# Side-chain choices for a nanobody against a Kribbella NUDIX protein

How can a binder cover nonpolar surface while accommodating the polar and charged groups scattered through it? This site on a NUDIX domain-containing protein from Kribbella poses that problem: valines and aromatic rings lie among serines, threonines and charged side chains, which need partners when they lose water.

Target sequence: MTLRRSVECWLTHADGEILLLHVPPSASLPQGFWQPLTGGVEAAEKPLQAAVRDVREKTGQQVDPAAFRFMDDGVRVQVSADFEVVKSLYVVELPSREIATAPAAHDDHRWMATGEVGALLHWQSNRETWQRISALL

Starting nanobody: QVQLVESGGGLVQPGGSLRLSCVDSRSISPFYTANWYRQAPGKERELVAALTPDGSTKYADSVKGRFTISRDNAKNTVYLQMRDLKPEDTAVYYCNLLLTGVGLVTPWGQGTQVTVSS

Predicted structure:
Amino acid sequence: MTLRRSVECWLTHADGEILLLHVPPSASLPQGFWQPLTGGVEAAEKPLQAAVRDVREKTGQQVDPAAFRFMDDGVRVQVSADFEVVKSLYVVELPSREIATAPAAHDDHRWMATGEVGALLHWQSNRETWQRISALL
Amino acid sequence: QVQLVESGGGLVQPGGSLRLSCVDSRSISPFYTANWYRQAPGKERELVAALTPDGSTKYADSVKGRFTISRDNAKNTVYLQMRDLKPEDTAVYYCNLLLTGVGLVTPWGQGTQVTVSS
């Protein structure tokens, strides 16, 4: 069993919308897919450190660690029989709606009204965590 | 920041062959879908080939039968073997890895230039 630790950050702005990022097309995904900010935790990082870094890398914004609202930890997703991901979940208000495009693995972004987020999420794992997060907003 | 490193590009004549490499320093490559993309001048980046963990492959119609994606898990390397190269294959080639189900994706590297000209 291989275990991968990750962070999943639900990024907001003062107007209450949620940032989703687009991953370009792949094998079984001819249109790509929309997701919350998602990143791996590297060997020398704690989850919060990874979250701060991932927000900077994918949005261009440096956000104070104190502004990250911890929502949950130990959220497990069985990706395959031999591979599991364990997520730490955060909510973060970004100071700007402007997103630095294109240096990361994403080819587009979209700010979504909270009521529309669930329908755009491709992965069931994201829909499940969104249901939990949105109930607490 | 960990990035994949693409290599193996170069200048080649029509009909020639090249093998591109993409190295991931992490030992989790077998569980990710591996993708090769290319971007020609003035065009959007397009998916060229993909290899899923179960060994299934997909190819763009324009390269089917000429390109082969593979991986060597012991070396944490993904390959794109290109044969019978044509001028229209001229592009910068990029790789990434995607873990489906959760959407973990590696950032773009610098890419490797393939130029096919007589």

All structures and effects on binding here are computed, reflecting a model's judgement of the interface rather than any measurement. Residues are numbered sequentially along each chain, not by an antibody scheme. Each step is compared with the parent sequence, the best design up to that point.

## Step 1: Gly103Asn, Leu104Gly and Thr106Phe

What happens when the binder's CDR3 takes Gly103Asn, Leu104Gly and Thr106Phe together?

Prediction: The variant ranks far lower and is dropped. In the parent sequence, the Gly103 backbone hydrogen-bonds to target Gln35, Leu104 rests against target Ser6, Thr38 and Gly39, and Thr106 grazes target Ala105. The variant cannot be placed reliably on the target, and no single substitution can be blamed.

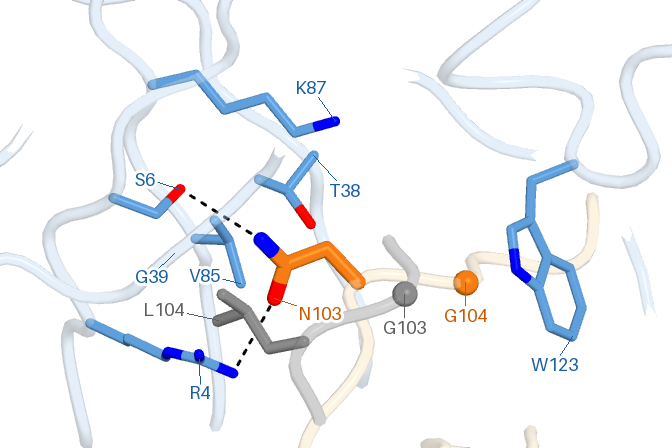
Gly103Asn and Leu104Gly near target Ser6, Thr38 and Gly39, with old side chains gray, new ones orange and target residues blue. Throughout, dashed lines are the polar contacts of just the one model drawn; the discussion ignores those that don't recur across predictions.

## Step 2: Ile28Asp, Phe31Tyr and Val102Tyr

How does the design fare with Ile28Asp and Phe31Tyr in CDR1, plus Val102Tyr in CDR3?

Prediction: Computed binding goes up, and this becomes the parent sequence. Where Ile28 has no lasting contact, Asp28 forms a salt bridge with target Arg4 and lies against target Phe83. Tyr31 keeps the phenylalanine's contacts with target Asp82 and Phe83 and adds a hydrogen bond to target Thr2.

Val102 touches target Val77, Val79 and Val85. The longer Tyr102 gives up Val79 but reaches target Thr38 and Lys87 and hydrogen-bonds to Ser6. Tyrosine plausibly suits this mixed surface because its ring covers nonpolar atoms while its hydroxyl can meet polar ones.

Elsewhere, a backbone hydrogen bond appears between binder Gln1 and target Glu57, and another disappears between binder Gly101 and target Ser125. Credit belongs to the substitutions as a group.

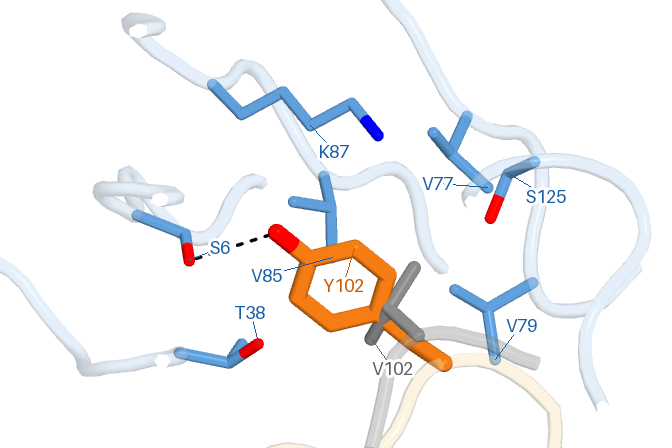
Val102Tyr among target Ser6, Thr38, Val77, Val85 and Lys87.

## Step 3: Tyr31Pro

What does Tyr31Pro do in CDR1?

Prediction: It ranks worse, so Tyr31 stays. Proline retains contact with target Phe83 but loses Asp82 and the hydrogen bond to Thr2. A new hydrogen bond from binder Tyr32 to target Arg4 apparently cannot compensate. Proline's short reach and constrained backbone are likely causes.

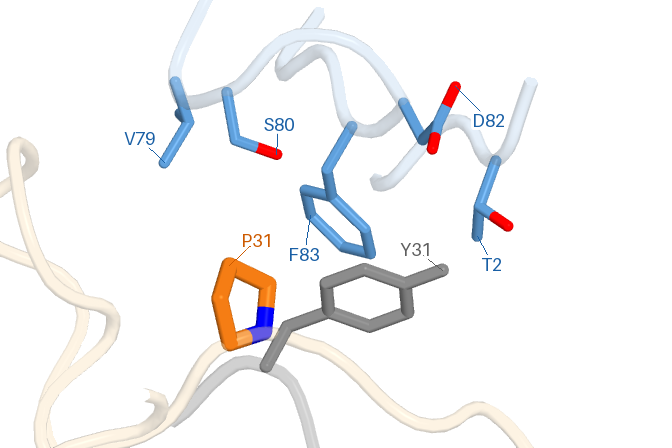
Tyr31Pro beside target Thr2, Asp82 and Phe83.

## Step 4: Arg26Thr

How does Arg26Thr in CDR1 affect the ranking?

Prediction: The ranking is essentially unchanged, and the parent sequence is kept. Arg26 holds a positive charge near target Arg4, whereas threonine hydrogen-bonds to that residue. This looks favorable, but the bond between binder Gln1 and target Glu57 is lost, perhaps offsetting it.

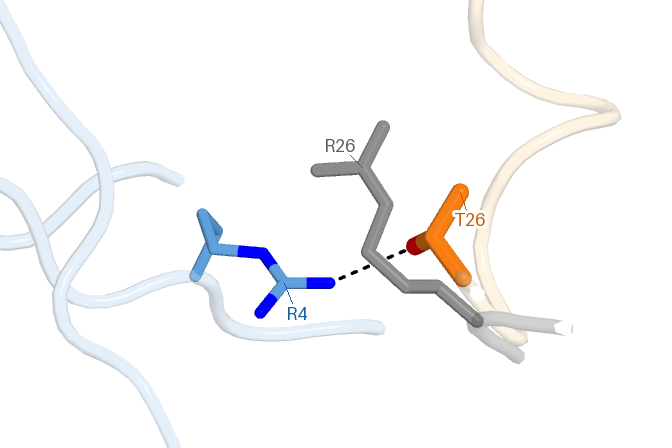
Arg26Thr next to target Arg4.

## Step 5: Leu98Ile, Gly101Leu and Tyr102Phe

What follows from combining Leu98Ile, Gly101Leu and Tyr102Phe in CDR3?

Prediction: Predicted affinity falls sharply, and none is kept. Residue 98 shifts from target Phe33 to Val23, and Leu101 presses on target Val79 and Trp123, which glycine only brushes. Phe102 keeps the tyrosine's packing but cannot hydrogen-bond to target Ser6. That loss may matter, despite new hydrogen bonds elsewhere, although this step does not isolate it.

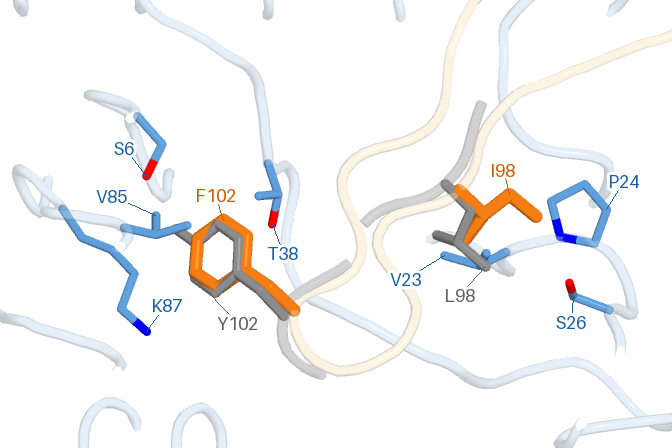
Tyr102Phe and Leu98Ile with target Ser6, Val23, Thr38 and Val85.

## Step 6: Gly101Leu

What does Gly101Leu do alone?

Prediction: It is predicted to weaken binding, so glycine stays. Leucine again adds contact with target Val79 and Trp123, and binder Tyr31 gains a hydrogen bond to target Asp82, so the contacts do not explain the decline. The loop may need glycine's backbone freedom. The loss is smaller than in step 5, suggesting that one or both of the other substitutions there also cost something.

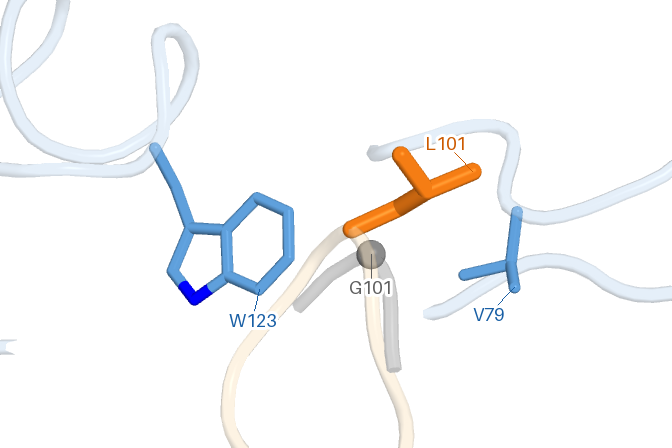
Gly101Leu beside target Val79 and Trp123.

## Step 7: Gly103Tyr

How does CDR3 respond to Gly103Tyr?

Prediction: Computed binding goes down steeply, and the parent sequence stands. Gly103 hydrogen-bonds to target Gln35 through its backbone, while the tyrosine variant yields no trustworthy complex. Such a close backbone approach probably leaves little room for a ring.

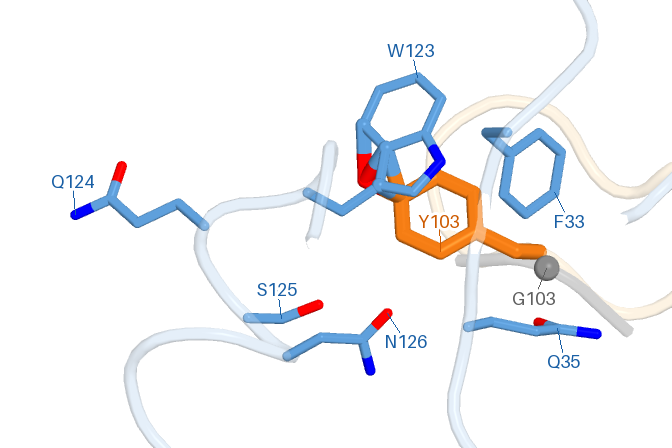
Gly103Tyr near target Phe33, Gln35 and Trp123.

## Step 8: Tyr31Ile, Tyr102Val and Thr106Gly

Where does a design with Tyr31Ile in CDR1 and Tyr102Val and Thr106Gly in CDR3 rank?

Prediction: It ranks much worse and is discarded. Its position on the target is uncertain, but isoleucine and valine lack the hydroxyls available for bonding to target Thr2 and Ser6. Glycine also removes a side chain at the fringe, near target Ala105. Losing the tyrosines is a plausible cause, though the effects cannot be separated.

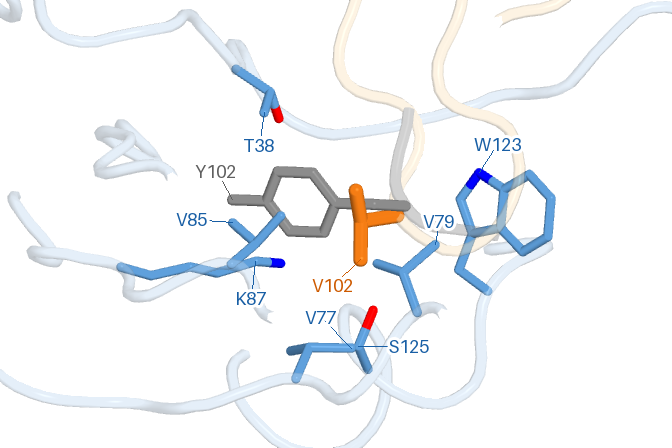
Tyr102Val among target Val77, Val79, Val85 and Lys87.

## Step 9: Thr100Val, Gly101Met and Leu104Ile

What is the effect of Thr100Val, Gly101Met and Leu104Ile in CDR3?

Prediction: The design ranks far lower, leaving the parent sequence in place. There, Thr100 and Gly101 skim target Val79 and Trp123, while Leu104 fits against target Arg4, Thr38 and Gly39. No dependable arrangement emerges for the variant. Replacing Gly101 is suspect given step 6, but the altered polarity at 100 or branching at 104 could contribute.

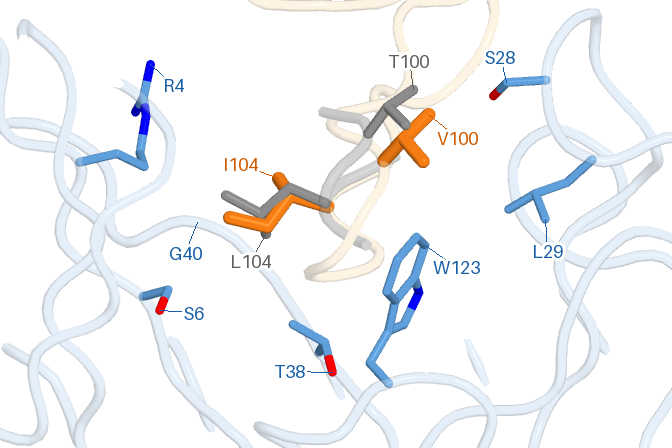
Leu104Ile and Thr100Val with target Arg4, Leu29, Thr38 and Trp123.

## Step 10: Arg26Ile

How does Arg26Ile in CDR1 compare with the parent sequence?

Prediction: Predicted affinity rises, and Ile26 is carried forward. Isoleucine makes only glancing contact with target Arg4 and removes the like charge beside it, while binder Gln1 gains packing against target Glu57. Relief of repulsion may help, but threonine also removes the charge and brings no gain. The difference might lie with Gln1, which loses its bond to Glu57 in the threonine variant.

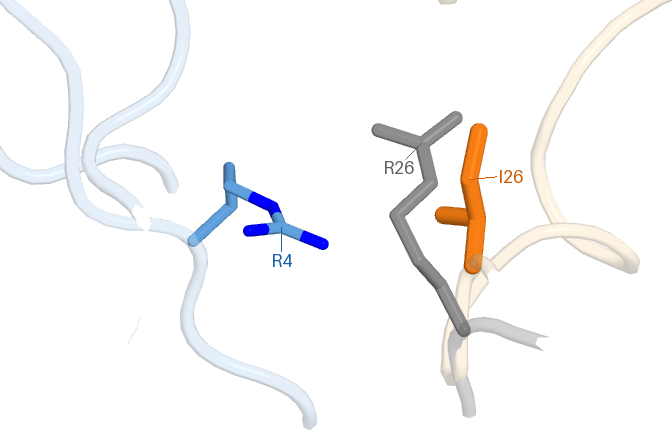
Arg26Ile next to target Arg4.

## Step 11: Gly101Lys

What happens when Gly101Lys puts a charge into CDR3?

Prediction: The variant ranks lower and is not kept. Lysine lies against target Trp123, which glycine hardly reaches, and binder Gln1 loses its packing with target Glu57. As with leucine, the added contact may not repay the loss of glycine's flexibility.

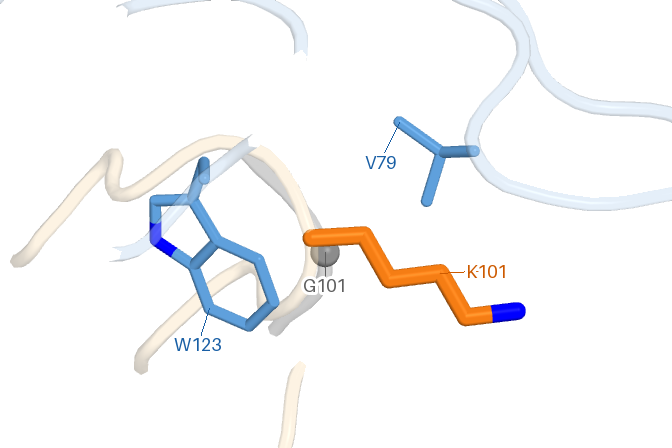
Gly101Lys beside target Val79 and Trp123.

## Step 12: Asn35Lys, Gly101Met and Leu104Asp

What results from Asn35Lys in CDR1 with Gly101Met and Leu104Asp in CDR3?

Prediction: Together they are predicted to weaken binding greatly, and all are dropped. They replace the asparagine bonded to target Ser26, the glycine near target Trp123 and the leucine covering target Thr38 and Gly39. Burying new charges could be costly, but the modelled complex is too uncertain to show the cause.

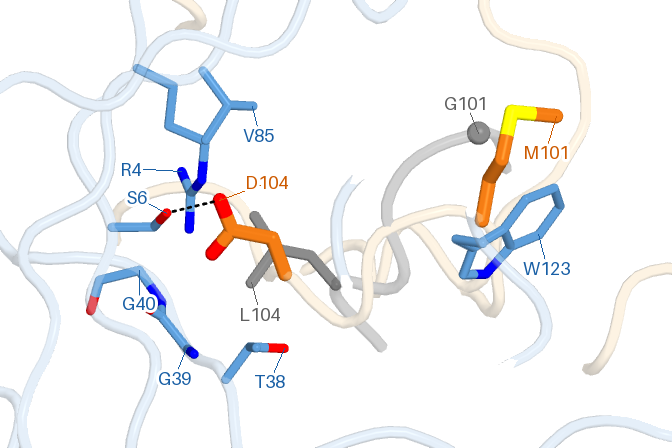
Leu104Asp and Gly101Met with target Arg4, Thr38, Gly39 and Trp123.

## Step 13: Gly101Arg

How does Gly101Arg fare in CDR3?

Prediction: It ranks far worse, so Gly101 remains. Arginine turns glycine's faint contact with target Trp123 into packing, but binder Asn35 loses its hydrogen bond to target Ser26. This suggests that a bulky residue here can disturb other parts of the interface.

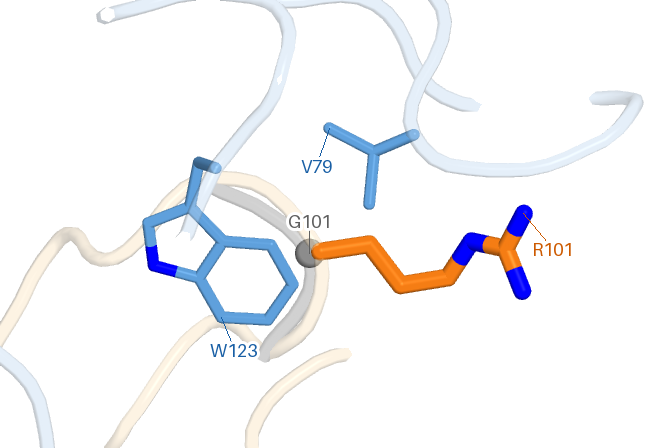
Gly101Arg beside target Val79 and Trp123.

## Step 14: Gly103Arg

What does Gly103Arg do to the design?

Prediction: Predicted affinity falls a long way, and the parent sequence is retained. Glycine offers a backbone hydrogen bond to target Gln35, whereas the arginine variant has no reliable placement. Since arginine and tyrosine fare alike, bulk or backbone geometry is a likelier cause than charge.

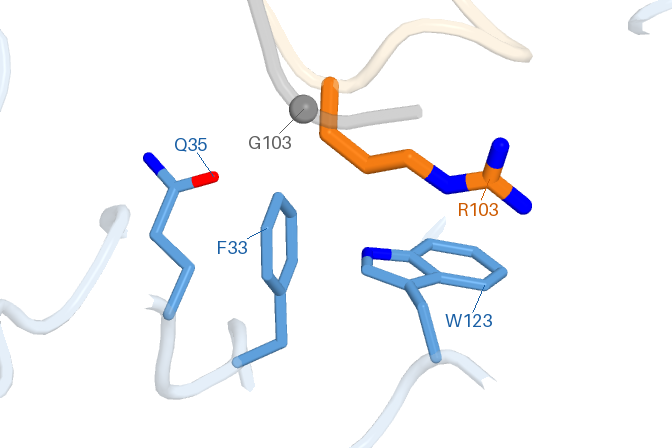
Gly103Arg near target Phe33, Gln35 and Trp123.

## Step 15: Val105Gly

What is the effect of Val105Gly in CDR3?

Prediction: Computed binding goes down sharply, so Val105 stays. Valine nestles against target Val23 and Ala105, and without it no convincing complex is found. Glycine probably leaves this nonpolar patch uncovered and may also loosen the loop.

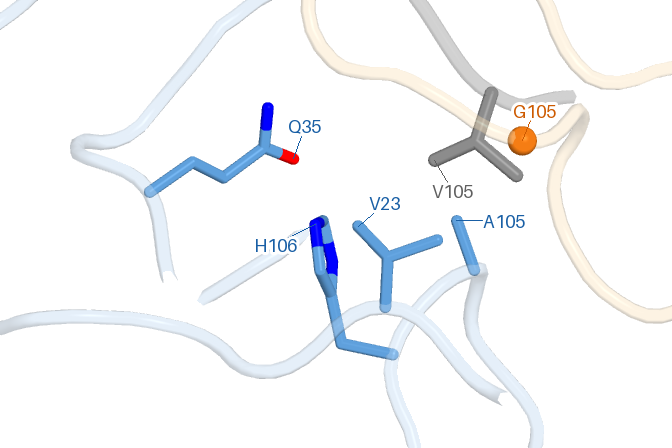
Val105Gly laid onto the parent sequence's pose, with target Val23, Gln35, Ala105 and His106.

## The resulting design

The best design comes from step 10. It carries Arg26Ile, Ile28Asp, Phe31Tyr and Val102Tyr, ranks higher than the start and has a confidently predicted interface.

Final sequence: QVQLVESGGGLVQPGGSLRLSCVDSISDSPYYTANWYRQAPGKERELVAALTPDGSTKYADSVKGRFTISRDNAKNTVYLQMRDLKPEDTAVYYCNLLLTGYGLVTPWGQGTQVTVSS

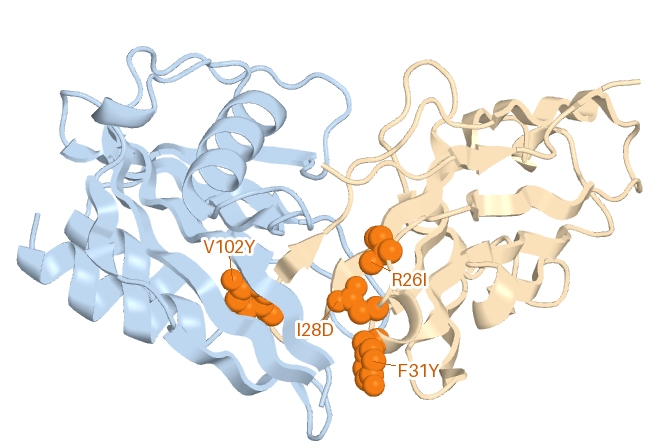
The whole final complex, with the target pale blue, the binder pale orange and side chains that differ from the start as orange spheres.

## What this target wants from a binder

The predictions favor side chains that combine packing with a polar partner: binder Tyr31 at target Thr2 and Phe83, Tyr102 at target Ser6 and the nearby valines, and Asp28 opposite target Arg4. These arrive together, and only Tyr31 is also tested by a single substitution. At binder position 26, isoleucine is preferred to arginine, while threonine offers no advantage.

In CDR3, the predictions favor nonpolar Val105 against target Val23 and Ala105. Binder Leu98, Leu99 and Leu104 supply further packing, and Asn35, Tyr37 and Trp108 hold the target loop from Pro24 to Ser26, though their individual importance is untested.

Binder positions 101 and 103 are best left as glycine. Every larger residue tried at either ranks lower, even where it adds contact, so the predictions argue against bulk at both.